# A nanobody against a Rhodopseudomonas ABM domain-containing protein

The target is an ABM domain-containing protein from Rhodopseudomonas.

Target sequence: METDQARAIHLKLRCRGPDGQDLIDYLREAAPFYQELPGVTIRLLRNVERPGEFVEIVEYATREAFDADQIRIAEDQQMLKLLGRWRALLTDPPVVEHYEDISTSIG

Starting nanobody, numbered sequentially along the chain: QVQLVESGGGLVQAGGSLRLSCAASGFTLSTALVYWYRQAPGKEREWVAAITKSGSKTEYADSVKGRFTISRDNAKNTVYLQMNSLKPEDTAVYYCYVDNGDEYWGQGTQVTVSA

Predicted structure:
């Protein structure tokens, strides 16, 4: 049961450029690659009051998917390139928060 | 006491070479992700090169591939960017960014390539 605990990372982002269009364009290209790792899903939420601010959500179906992605982030050559481009789109360091999905605790 | 310092910039003619250094004190670079970025006046910051935590893999922006080489010297706690065949378009302030679990940015070093 512990190995199946779903996880999420929330990345609160402030983006360069008008309305953050460069981030949207980036993720259109990059999200398919991210999601090639089984159990990884990308969601993007835009702040309705501050349109250049986003929450990028990386959802992991299991802890194993999360652990595998941490290795990919550290060592995969294509991921290295993508993350280099991603960081250039931000005006500030992202605020990163990690979550367990405990929705089964509430029914 | 914790600091990340770029050096090695300067004025060089097109076709020339420079080696930039990114040296850390107060923390270790030996297993850190290291990225080089650059920003020209009036332009957006762009990614240039990166090296993985293990140091086994490197990547480059298309505009510099084949001309620039990133490398790591653990004995000196330093990462380098060797820049060959420099073009006026490479003129920018170059910054290193380090992620070893904490994020660090250097102050930048100016590279100017004259025609």

All structures here are computed, and every binding outcome is judged from those models rather than measured.

## CDR2 and the neighboring loops

In trial 1, binding after K53G and Y97K is predicted to be far weaker than for the starting design, our first template. The template's Lys53, in CDR2, rests against the target's Ala74, and its Tyr97, in CDR3, both packs against and hydrogen bonds to the target's Arg87. The variant has no reliable pose. Glycine removes a side chain and lysine brings a positive charge toward an arginine, so either could be responsible.

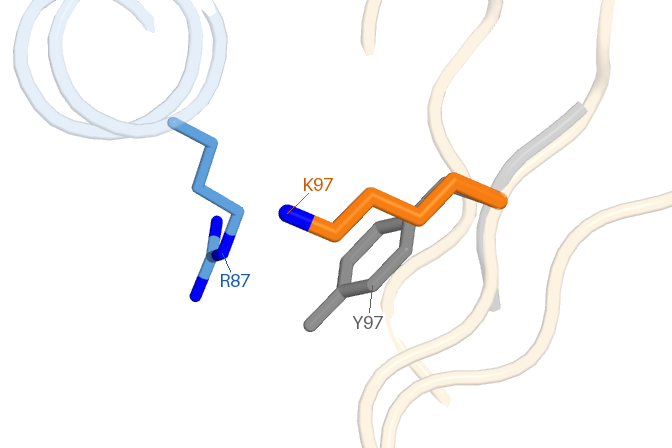
Y97K near the target's Arg87, overlaid on the template's pose, with the old side chain gray, the new one orange and target residues blue. Dashes in these pictures mark polar contacts in a single prediction; a bond that most other predictions lack is treated as absent in the text.

Trial 2 pairs T52Y with K57L, and the predicted effect on binding is unfavorable. The binder's Thr52 sits against the target's Glu75 and Leu80, while its Lys57 hydrogen bonds to the Glu75 backbone and lies along the target's Gln77. Tyrosine may be too bulky, and leucine has no polar tip, but the variant docks too uncertainly to tell.

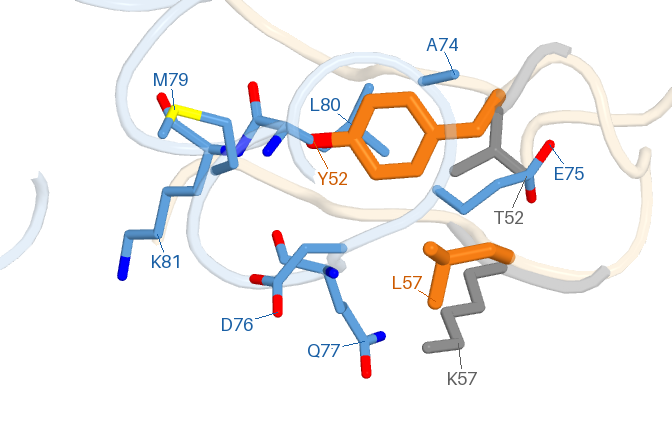
T52Y and K57L overlaid on the template's pose, near the target's Glu75, Gln77 and Leu80.

In silico, trial 3's S54D and K57Q should lower affinity sharply. The template's Ser54 holds the target's Glu75 through both backbone and side-chain hydrogen bonds. No dependable pose emerges, plausibly because the pair puts a negative charge beside that glutamate while removing a nearby positive one.

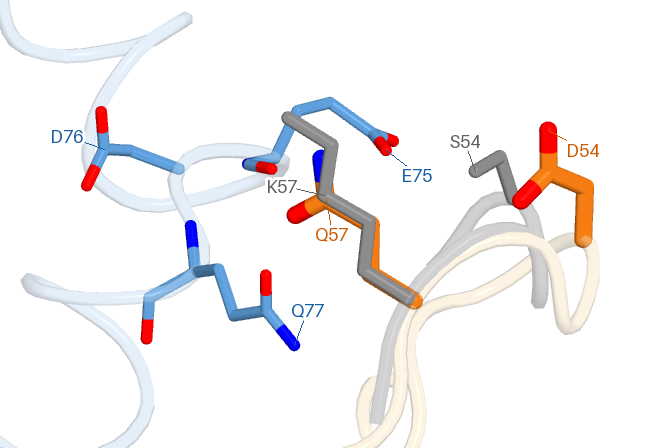
S54D and K57Q overlaid on the template's pose, beside the target's Glu75, Asp76 and Gln77.

Binding to the target under S54W, trial 4, is predicted to be severely impaired. This mutation alone leaves the placement uncertain. I suspect an indole cannot fit where the small serine meets the target's Glu75, and it also gives up the hydroxyl bond.

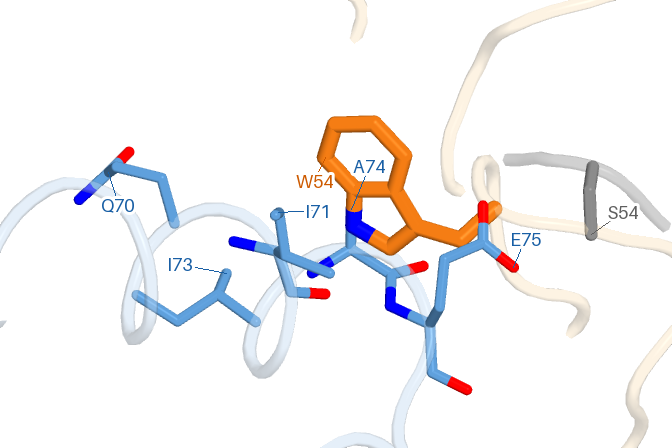
S54W overlaid on the template's pose, near the target's Ile73, Ala74 and Glu75.

Under L33D and E103S, trial 5, predicted affinity goes down. The binder's Leu33, in CDR1, only grazes the target's Ile73, Ala74 and Leu80, and its Glu103, in CDR3, brushes the target's Pro93 and Pro94. The model finds no convincing pose. A charge facing those nonpolar residues could be costly, though the two mutations cannot be separated.

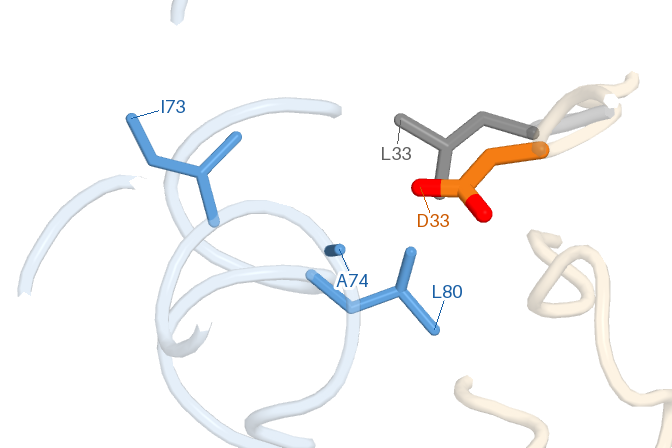
L33D overlaid on the template's pose, facing the target's Ile73, Ala74 and Leu80.

In trial 6, binding after K57L alone is predicted to be weaker. Again the docking is unreliable, so this mutation could account for trial 2 without the tyrosine. Leucine offers a hydrocarbon chain to the target's Gln77, but nothing to replace lysine's hydrogen bond to the Glu75 backbone.

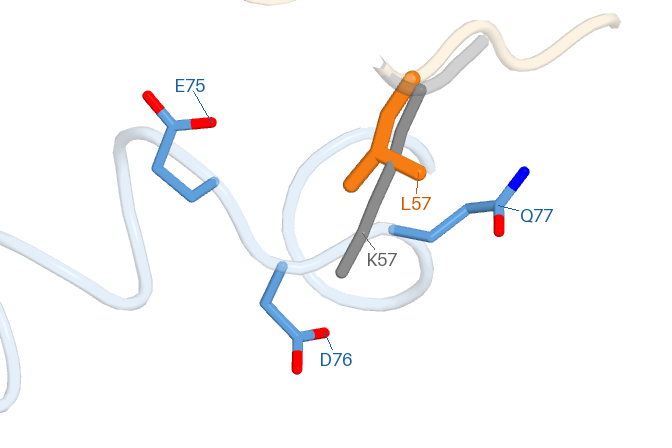
K57L beside the target's Glu75, Asp76 and Gln77.

Trial 7 combines S56T and D99H, with an unfavorable predicted effect. The binder's Thr56 skims the target's Glu75 just as serine did. In CDR3, His99 makes no consistent contact where Asp99 lightly touched the target's Arg87, and the framework's Arg45 loses its hydrogen bond to the backbone of the target's Leu90. Removing a negative charge near Arg87 may matter, but the local contacts explain little.

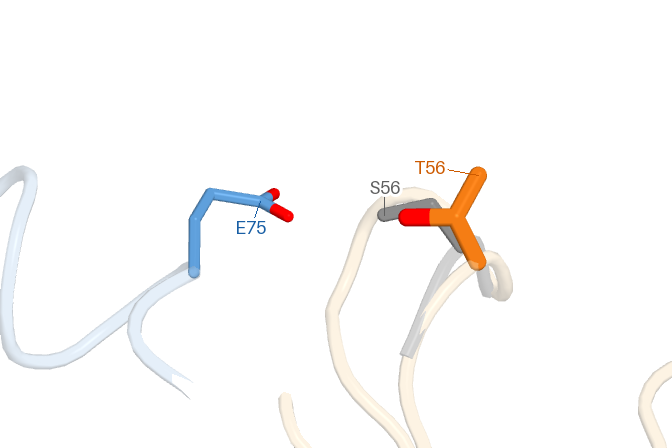
S56T next to the target's Glu75.

In silico, trial 8's L33I should lower affinity greatly. The variant has no trustworthy pose, which the light contacts of the binder's Leu33 do not explain. Isoleucine is similarly hydrophobic but branches closer to the backbone, so shape may be the issue.

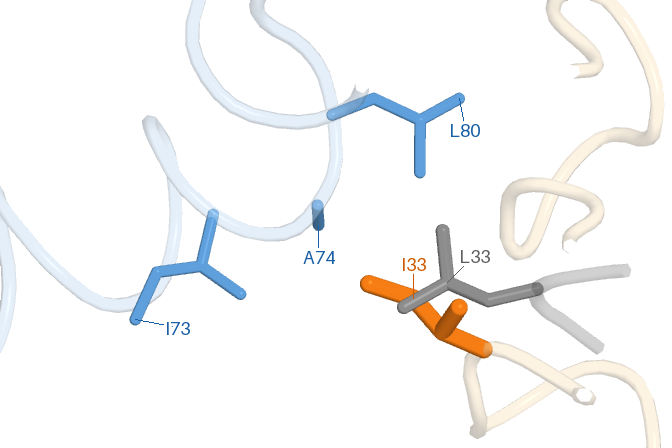
L33I facing the target's Ile73, Ala74 and Leu80.

Binding under K57I and T58V, trial 9, is predicted to be badly impaired. The template's Thr58 bonds to the target's Gln77 through its backbone, which valine could in principle still do. With no settled pose to inspect, I lean toward the loss of Lys57 as a contributor, given trial 6.

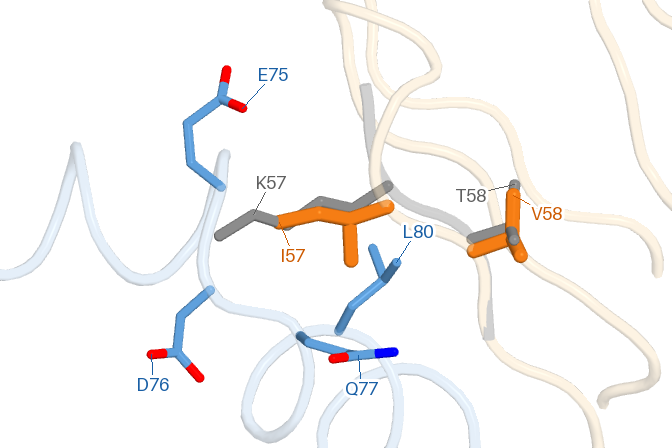
K57I and T58V near the target's Glu75, Gln77 and Leu80.

Under T52L and Y97Q, trial 10, predicted affinity drops steeply. Leucine enlarges the binder residue lying against the target's Glu75 and Leu80, and glutamine removes the ring that lies against its Arg87. Either might explain why the model cannot place this variant with confidence.

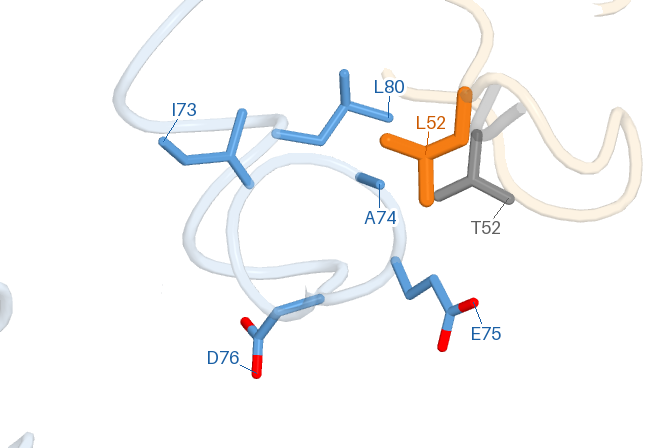
T52L near the target's Ala74, Glu75 and Leu80.

In trial 11, binding after T52S and E103H is predicted to be stronger. The binder's Ser52 keeps threonine's packing on the target's Glu75 and Leu80 and adds a hydrogen bond to Glu75, as does the nearby Ser56. His103 loses glutamate's faint touch on the target's prolines, and the binder's Tyr35 slips off Leu80. The new bonds suggest that dropping a methyl lets CDR2 settle around the glutamate, though neither mutation is tested alone. Both carry forward in the new template.

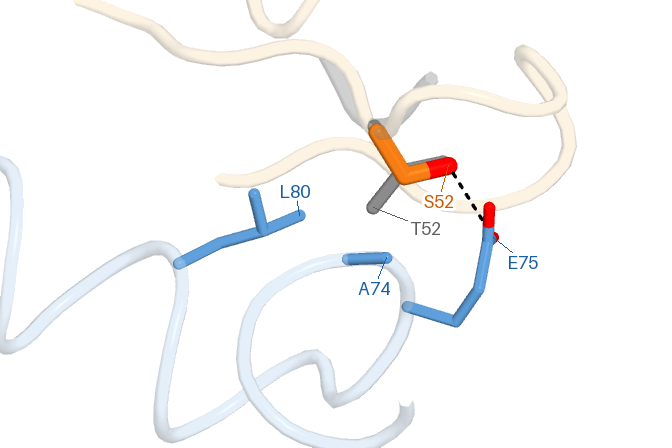
T52S beside the target's Ala74, Glu75 and Leu80.

Trial 12 introduces L33D and S54K, and the predicted effect is strongly unfavorable. The template's Leu33 now packs on the target's Ala74, and its Ser54 still bonds to Glu75. The variant adopts a different pose in which neither new residue keeps a contact. Lysine might seem a natural partner for that glutamate, but no such pairing appears.

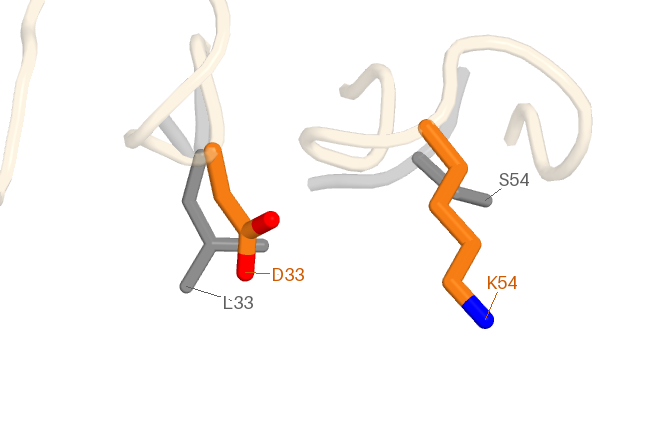
L33D and S54K, with the old binder overlaid on the new pose and no target residue near enough to draw.

In silico, trial 13's S52R and S56T should lower affinity. Both of these binder serines hydrogen bond to the target's Glu75 in the template. The nanobody docks differently, leaving Thr56 without a partner and Arg52 near the like charge of the target's Arg87. The Glu75 site seems to suit short polar groups better than long basic ones at position 52.

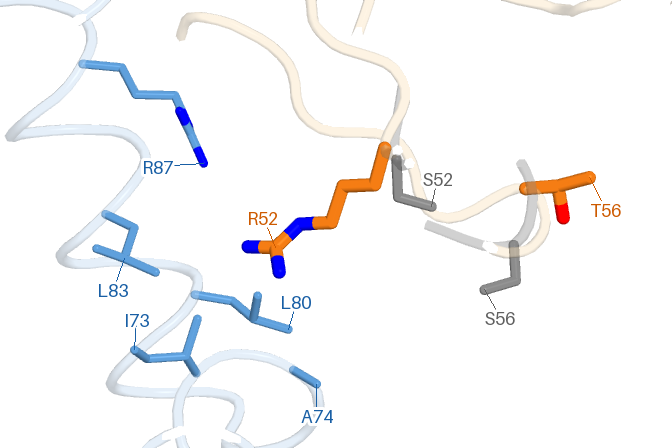
S52R and S56T, with the old binder overlaid on the new pose, and the target's Ala74, Leu80 and Arg87 among the residues drawn.

## CDR1 and the surface around the target's Leu80

Binding to the target under L33N and H103E, trial 14, is predicted to be improved. The binder's Asn33 packs on the target's Leu80 where leucine met Ala74. Restoring Glu103 replaces an idle histidine with a residue that salt bridges to the target's Arg87 and packs on it and Pro93.

Elsewhere, the binder's Tyr35 trades the target's Leu83 for Leu80, and its Lys57 gains packing on Glu75, while Ser52 loses both its bond and its packing there. The salt bridge is an appealing explanation, but the credit cannot be divided. This becomes the template.

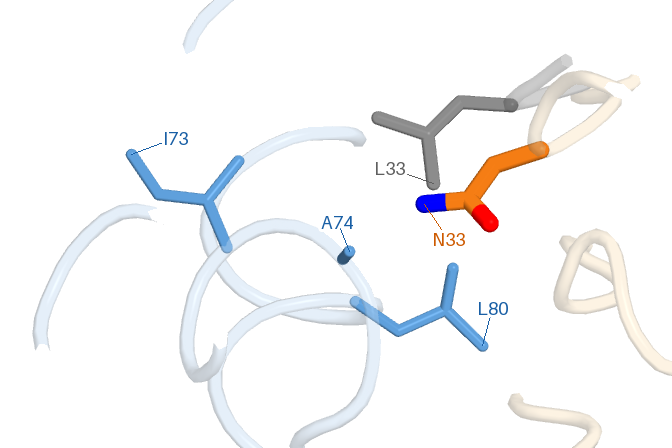
L33N facing the target's Ile73, Ala74 and Leu80.

Under Y35F, trial 15, predicted affinity goes up. The binder's Tyr35, in CDR1, lay on the target's Leu80 and Gly84, and phenylalanine keeps both while reaching Leu83. Removing the hydroxyl probably lets the ring sit more comfortably on this nonpolar helical surface. The binder's Asn33 also gains a hydrogen bond to the backbone of the target's Ile73, although Lys57 loses its packing on Glu75 and Glu103 its packing on Arg87. Phe35 joins the template.

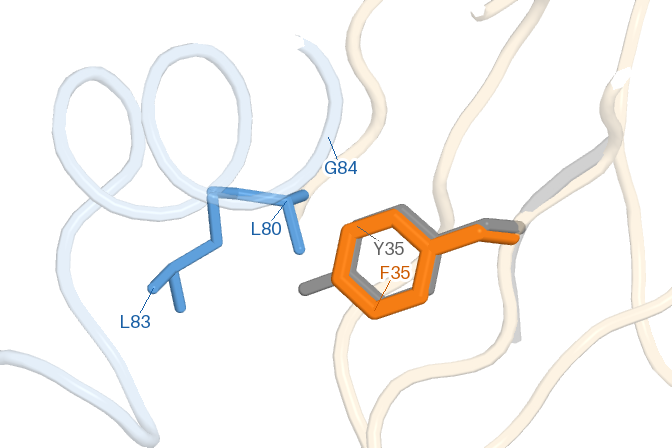
Y35F against the target's Leu80, Leu83 and Gly84.

In trial 16, binding after N33W and E59F is predicted to be much weaker. The template's Glu59, in CDR2, hydrogen bonds to the target's Gln77 and packs against Gln77, Leu80 and Lys81. The variant yields no credible pose. Both mutations swap a hydrogen-bonding side chain for a large ring, and the second also removes a negative charge beside Lys81, so several causes are possible.

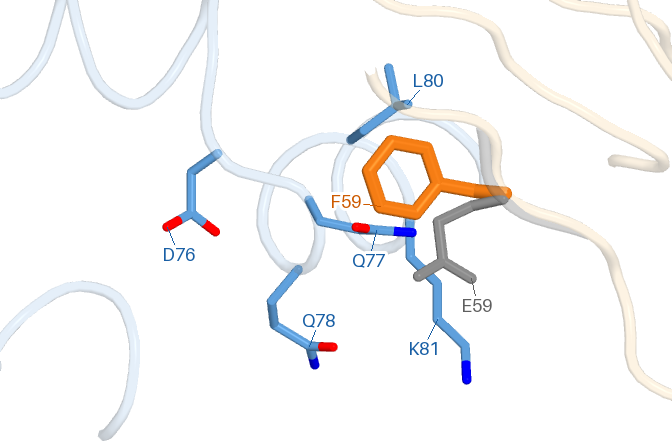
E59F overlaid on the template's pose, near the target's Gln77, Leu80 and Lys81.

Trial 17 brings N33Y and F35W, with a strongly unfavorable predicted effect. The binder's Asn33 and Phe35 both touch the target's Leu80, so enlarging them together may overcrowd that spot, besides giving up the amide that bonds to the Ile73 backbone. The pose is too uncertain to confirm this.

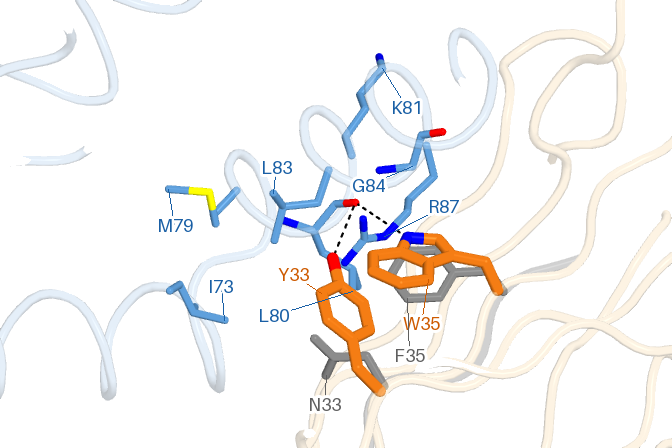
N33Y and F35W near the target's Ile73, Leu80, Leu83 and Gly84.

## CDR3 and the target's Arg87

In silico, trial 18's Y97N should lower affinity substantially. The template's Tyr97 by now only packs against the target's Arg87, and asparagine replaces that packing with a hydrogen bond. The framework's Trp105 loses contact with the arginine, while the binder's Phe35 picks it up and Glu103 reaches the target's Pro94. I infer that an aromatic face beside this arginine is worth more than a single polar bond.

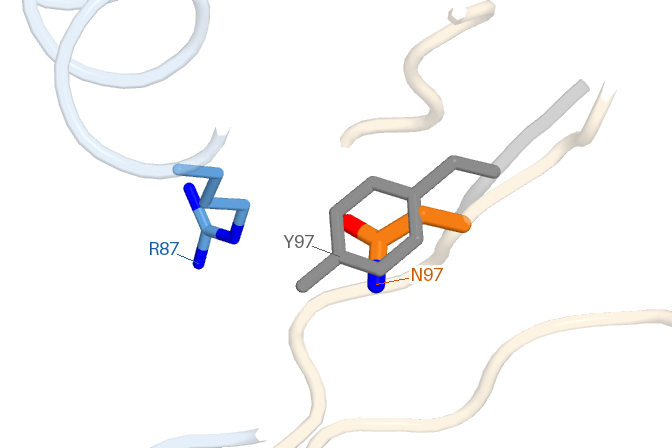
Y97N beside the target's Arg87.

Binding under E103T, trial 19, is predicted to be greatly impaired. The binder's Thr103 still packs on the target's Pro93, but the salt bridge to Arg87 is gone. That charge pair appears important in this template, even though the starting design lacked it and trial 11 improved with histidine here.

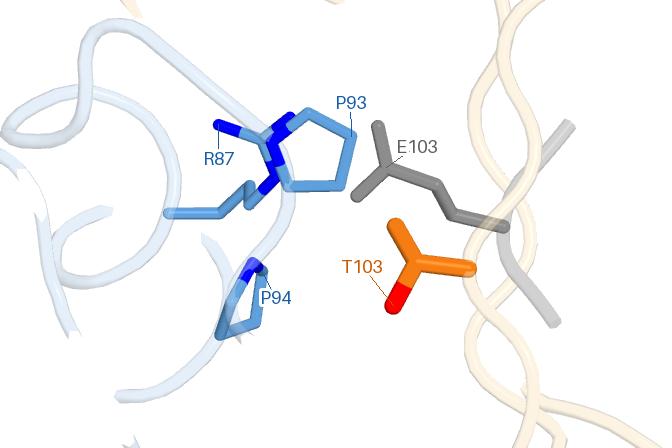
E103T near the target's Arg87, Pro93 and Pro94.

## The whole interface

The best design is the one from trial 15. It carries L33N, Y35F and T52S, with position 103 back at its original glutamate. It is predicted to bind far better than the start, with a confidently modelled interface.

Final sequence: QVQLVESGGGLVQAGGSLRLSCAASGFTLSTANVFWYRQAPGKEREWVAAISKSGSKTEYADSVKGRFTISRDNAKNTVYLQMNSLKPEDTAVYYCYVDNGDEYWGQGTQVTVSA

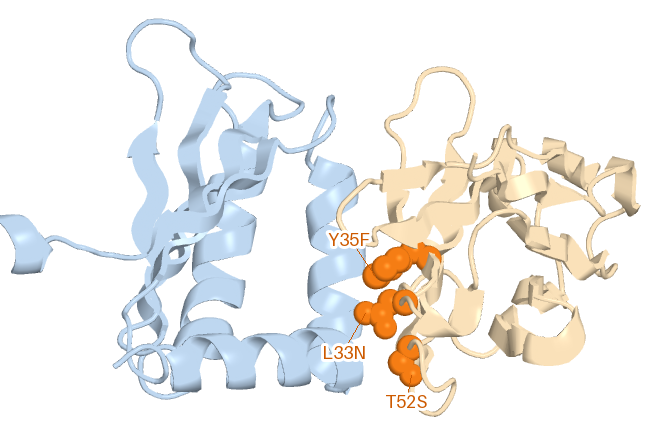
The final complex, with the target pale blue, the binder pale orange and the side chains that differ from the start as orange spheres.

The predictions favor a close nonpolar fit over the target's Leu80, Leu83 and Gly84. Phenylalanine suits binder position 35 better than tyrosine, and beside it the neutral Asn33 touches Leu80 while bonding to the Ile73 backbone. The binder's Tyr37, Trp47 and Ala50 extend the contact along this helical surface, and its Glu44 and Arg45 reach the target's Arg16, though none of these is varied.

Around the target's Glu75 and Gln77, the models favor keeping CDR2 polar. Lys57 bonds to the Glu75 backbone, and the Thr58 backbone and Glu59 bond to Gln77. Serine is the best-supported choice at binder positions 52 and 54, although neither is a main contact in the final model. At the target's Arg87, the preference is for aromatic packing from the binder's Tyr97 and Trp105, together with a negative charge at 103.

On single-mutation evidence, the predictions argue against isoleucine at binder position 33, tryptophan at 54, leucine at 57, asparagine at 97 and threonine at 103. Large rings or aspartate at 33, tryptophan at 35, larger residues at 52 and charges at 54 also look unpromising, but they appear only in pairs, so that advice is less certain.